Side-chain swaps in a nanobody against an SseB-like protein

The target was the type III secretion system SseB-like protein from Promicromonospora.

Target sequence: MTASSEIIPDHPLVDDAALLALAELLHGGIRPRRRTLWFVLLDGERRPLPVVVPVDLVPELPDPLGVDNLGRSWHQILRGEPGASVVLMLERPGPGDPSFEDRAWHAALRSAAAEQGLTVAAFFLATADGVAALAPEEAPAPDDARAADGAAPGPVTGVRPRWPRAVPTRRR

Starting nanobody, numbered sequentially rather than by an antibody scheme: QLQLVESGGGLVQAGGSLRLSCTASGSPGMMGWFRQGPGKEREFVAVINVFFFFKYYVDSVKGRFTISRDNAKNTLYLQMNSLKSEDTAVYYCAADILLSTRQLYWGKGTRVTVSS

All structures and binding changes described here were predicted by a model, not measured.

The swaps F54→T/K55→T/T101→P were expected to strengthen the complex, and this variant became the current lead. Binder F54 had rested against target L57; threonine kept that contact and added a hydrogen bond to the L57 backbone. Binder T55 only grazed the target, and P101 made no lasting contact. The pose also shifted, relieving a close approach between the negative charges of binder D96 and target D56. Either change may have helped.

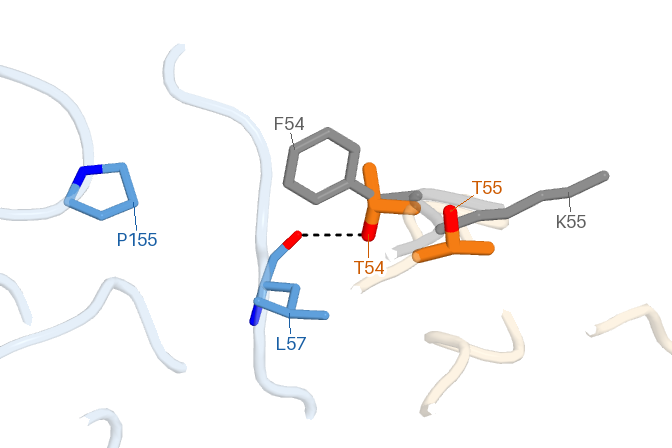
Binder F54→T/K55→T near target L57 and P155, with old side chains in gray, new ones in orange and target residues in blue. These views use one predicted model apiece and draw its polar contacts as dashes; the text follows the consensus of the predictions, so the two can differ.

Carrying G29→L/N49→Q/L98→I, the binder was predicted to interact far more weakly than the current lead. It could not be placed reliably, so no new contacts were available to compare. Binder N49 had hydrogen-bonded to the backbone of target D56, and the longer glutamine may have spoiled that geometry, though the swaps' effects could not be separated.

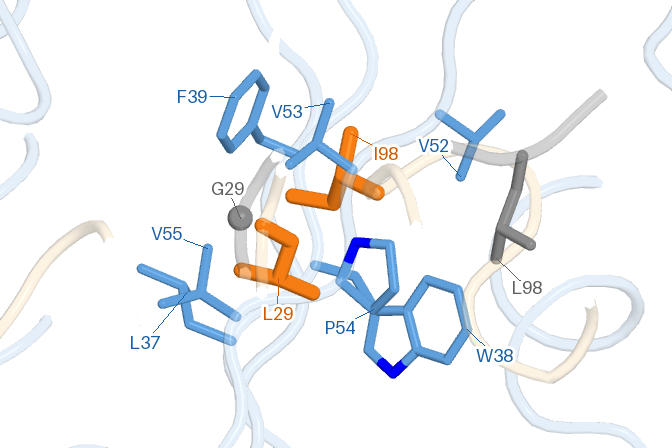
Binder L98→I/G29→L overlaid on the earlier pose, near target L37 to F39 and V52 to V55.

For the M30→H/F53→G variant, predicted affinity declined. Histidine kept methionine's contacts with target V55, D56 and W163 and bonded to the D56 backbone, but lost L57. Glycine gave up a faint contact with target N69. As the pose moved, binder F51 and F52 left target V55, and F51 lost its backbone hydrogen bond to target N69. The lead stayed as it was.

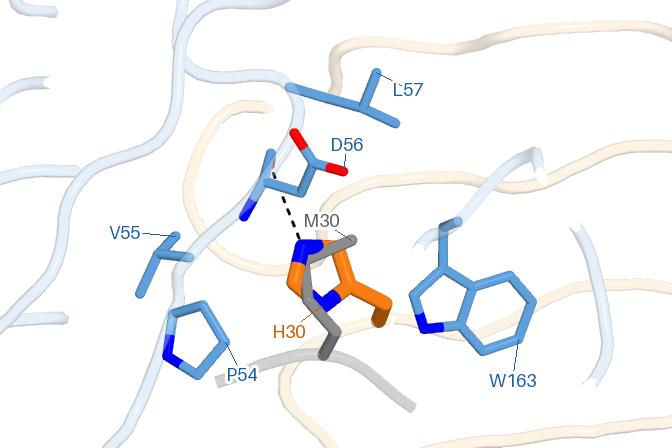
Binder M30→H beside target V55, D56, L57 and W163.

The pair F51→L/P101→I was expected to weaken the complex greatly, and gave no dependable pose. Binder F51 had lain against target V55 and the helical residues N69, L70 and S73, whereas P101 had no regular partner. Loss of the broad aromatic ring therefore seemed the likelier cause, although removing proline could also have loosened the binder's loop.

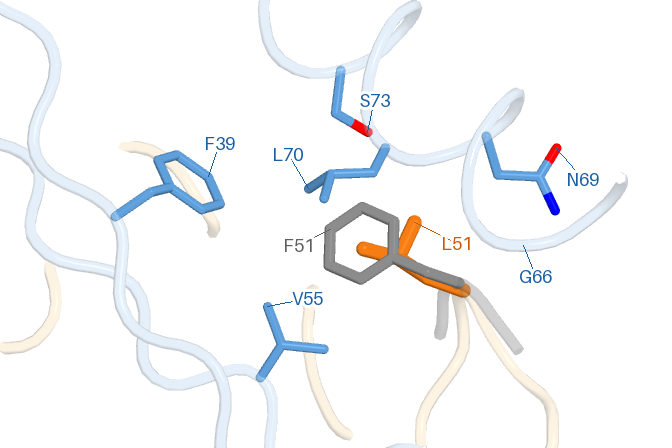
Binder F51→L among target V55, N69, L70 and S73.

With G29→L/M30→H, the binder formed a stronger modelled interaction, and both swaps were kept. Glycine had only brushed target V53, while leucine packed against V55. Histidine again bonded to the target D56 backbone, and in the shifted pose binder Y56 gained a hydrogen bond to target R34. Binder F51 and F52 left target V55 as they had with M30→H/F53→G, so L29 may have helped by covering the hydrophobic surface they vacated.

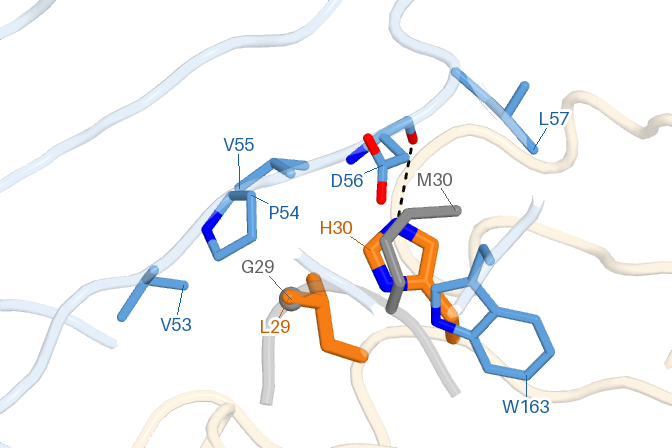
Binder G29→L/M30→H along target V53 to L57, with W163.

For the T54→Q variant, computed affinity fell. Glutamine still touched target L57 and P59 but lost the hydrogen bond to the L57 backbone, and binder Y56 parted from target R34. A long, flexible polar side chain appeared to suit this spot less well than compact threonine, which was retained.

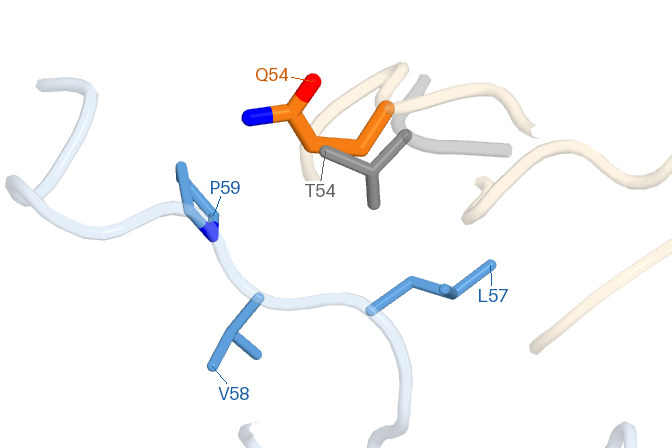
Binder T54→Q beside target L57, V58 and P59.

The swaps V47→M/L104→M were expected to leave the complex about as strong as before, and were not adopted. Both methionines preserved the hydrophobic packing against target W163. Binder M47 also reached target L57, while binder Y56 lost target R34. The surroundings of the tryptophan seemed to tolerate these similarly nonpolar replacements.

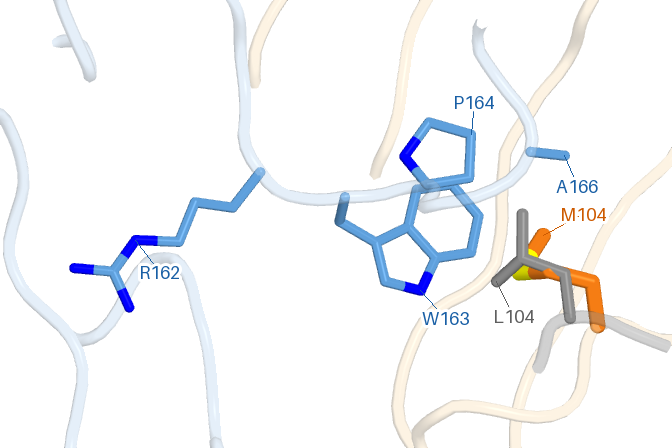
Binder L104→M near target R162, W163, P164 and A166.

Carrying N49→T/Y56→N, the binder had a much weaker predicted interaction than the current lead. Binder position 49 traded its hydrogen bond to the target D56 backbone for packing against L57. At binder position 56, tyrosine had bonded to target R34 and touched L57 and P164, whereas the smaller asparagine met R165 and A166. Losing these hydrogen bonds along with a ring plausibly explained the drop.

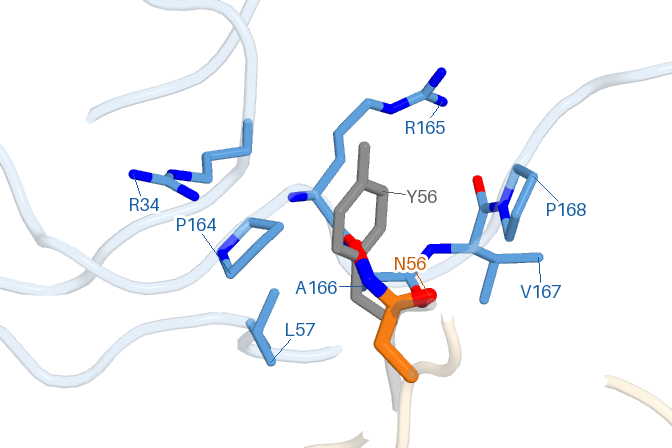
Binder Y56→N with target R34, L57 and P164 to P168.

For the L29→E/L98→V variant, predicted affinity dropped sharply, and the binder's placement became uncertain. Both leucines had covered largely nonpolar surface: binder L29 on target V55, and binder L98 on target F39, V53, S73 and I77. Burying a glutamate's charge is costly, and valine may have been too short to fill leucine's space.

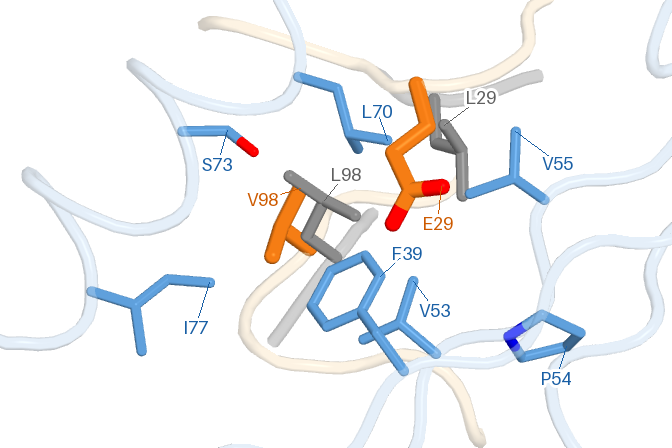
Binder L29→E/L98→V near target F39, V53, V55, S73 and I77.

On its own, H30→R was expected to weaken the complex severely. Histidine had fitted against target V55, D56 and W163 while bonding to the D56 backbone; arginine yielded no trustworthy pose. A positive charge beside an aspartate can look attractive, but the long side chain probably could not fit where the compact ring had sat.

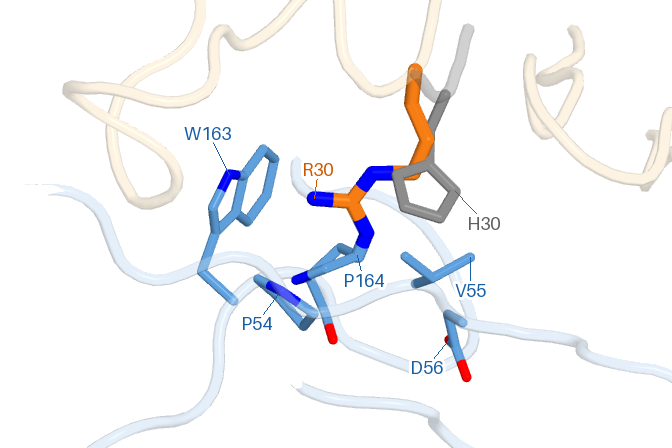
Binder H30→R among target V55, D56, W163 and P164.

With S100→R, the binder's modelled interaction was stronger, making this the current lead. Neither serine nor arginine touched the target consistently, so direct contacts did not explain the gain. Elsewhere, binder H30 took over from binder D96 in hydrogen-bonding to target W163, and binder L104 reached target P164, suggesting an indirect effect.

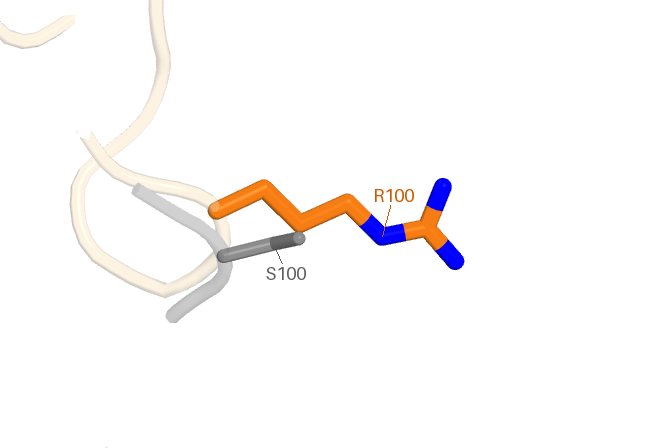
Binder S100→R, with no target residue near enough to be drawn.

For the H30→R/T54→S variant, computed affinity fell steeply, and no reliable pose emerged. Binder H30 had been bonding to both target D56 and W163, and binder T54 to the target L57 backbone. Since arginine at position 30 had already been damaging alone, this result said little about serine.

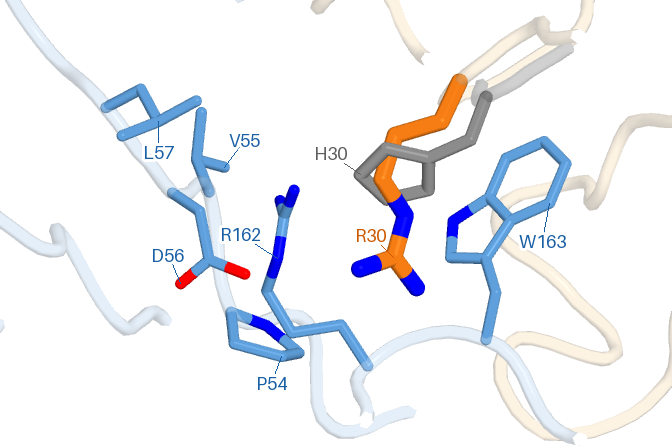
Binder H30→R near target P54 to L57, R162 and W163.

The pair P28→T/F53→G was expected to strengthen the complex, and was carried forward. Neither binder position held a persistent target contact before or after, leaving the cause unclear. Altered loop flexibility was one possibility. Farther away, binder F34 gained target A166 and binder R102 packed against target R162 despite their like charges, while binder L98 left target V53.

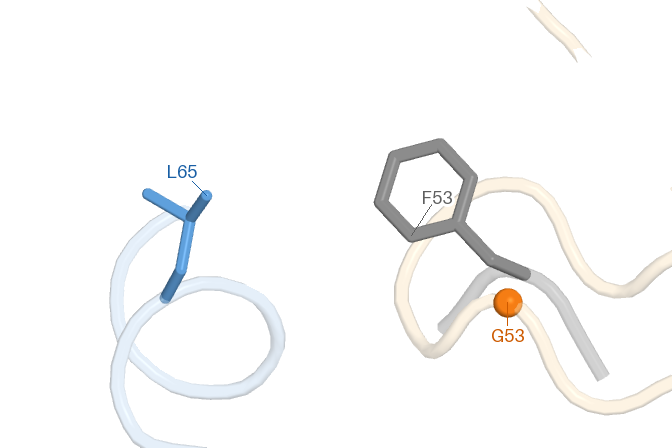
Binder F53→G near target L65.

Carrying T54→F, the binder was predicted to interact far more weakly than the current lead. Phenylalanine touched target L57 and P59, but its ring could not replace threonine's hydrogen bond to the L57 backbone. This reversal isolated a swap from the first variant and supported the idea that threonine had contributed to that gain.

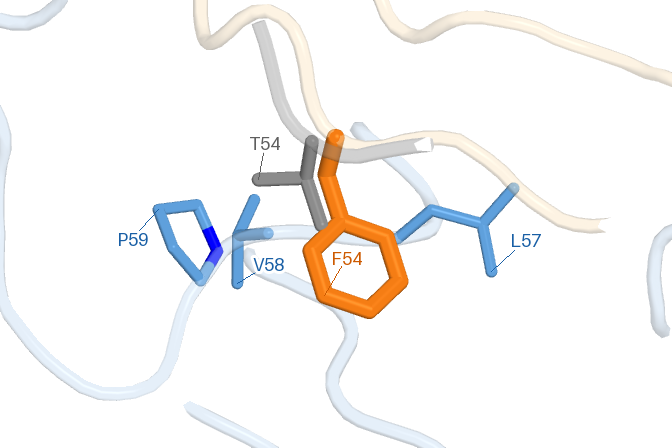
Binder T54→F beside target L57, V58 and P59.

For the R102→K variant, predicted affinity declined. Arginine had formed a salt bridge with target D56 and lain against P54, R162 and P164. Lysine instead bonded to the backbone of target A3. Positive charge alone was apparently insufficient, perhaps because arginine's flat guanidinium group can pack and hydrogen-bond at once.

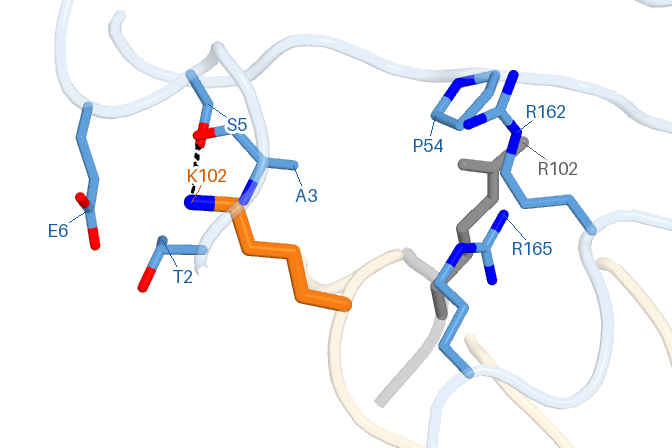
Binder R102→K with target A3, P54, R162 and neighboring residues.

The swap L98→Y was expected to weaken the complex markedly. Leucine had packed against target F39, whereas tyrosine met V53 and I77. Binder V47 and Y56 also lost target L57, and binder F52 lost target V58. Although other contacts formed, the bulkier ring seemed to disturb the fit well beyond its own site.

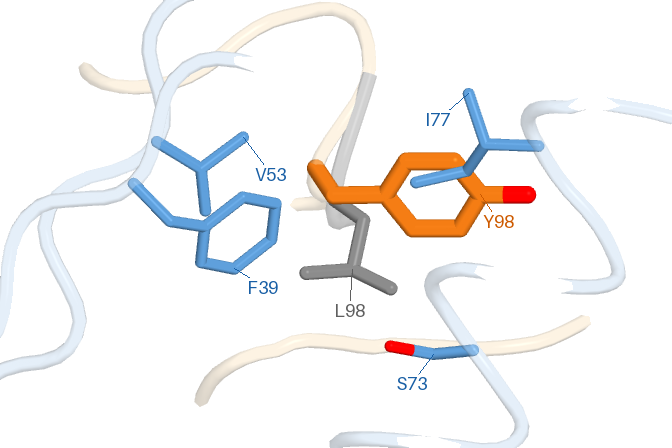
Binder L98→Y among target F39, V53, S73 and I77.

With T54→V/R102→Y, the modelled interaction roughly matched that of the current lead, which was kept. Valine lost the backbone hydrogen bond but packed against target L57 and P59. Tyrosine replaced the salt bridge to target D56 with a hydrogen bond and touched P54, R162 and W163. Valine's threonine-like shape may have sufficed, or a gain from one swap may have offset a loss from the other.

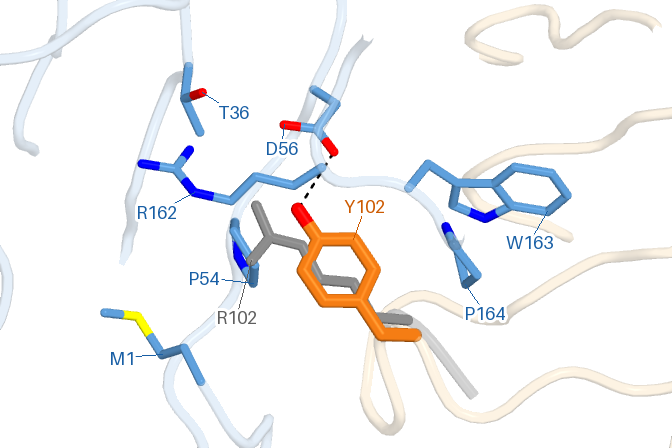
Binder R102→Y near target P54, D56, R162 and W163.

The best design overall combined P28→T/G29→L/M30→H/F53→G/F54→T/K55→T/S100→R/T101→P. It was predicted to bind far better than the starting nanobody, with a confidently modelled interface.

Final sequence: QLQLVESGGGLVQAGGSLRLSCTASGSTLHMGWFRQGPGKEREFVAVINVFFGTTYYVDSVKGRFTISRDNAKNTLYLQMNSLKSEDTAVYYCAADILLRPRQLYWGKGTRVTVSS

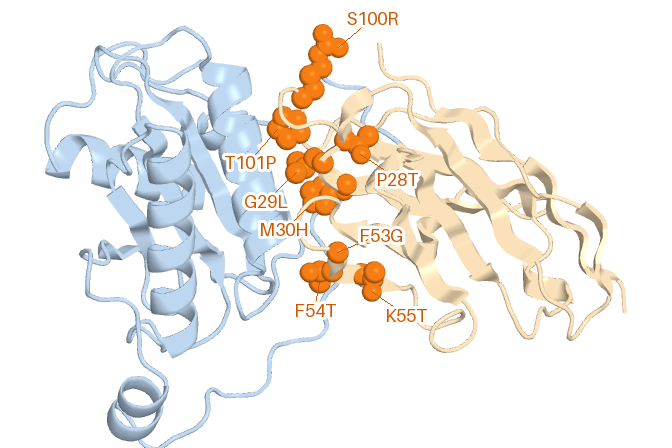
The final complex, with the target in pale blue, the binder in pale orange and side chains that differ from the start as orange spheres.

The predictions favored a binder that gripped the target's V55 to L57 stretch through both packing and backbone hydrogen bonds. On the binder, that meant leucine at 29, histidine at 30, asparagine at 49 and a small branched residue at 54, with threonine the best supported. Binder position 102 suited a flat side chain able to bond to target D56: arginine, or possibly tyrosine.

Around that center, the favored design placed binder F51 and F52 against the target surface spanning V58 to S73, and binder L98 against target F39. Binder H30, F34, V47 and L104 surrounded target W163, while binder Y56 linked target L57 with V159 to P161. The predictions argued against arginine at binder position 30, glutamine or phenylalanine at 54, tyrosine at 98 and lysine at 102. Less certainly, because those swaps came in combinations, they also disfavored a negative charge at 29, replacing N49, or removing the rings at 51 and 56.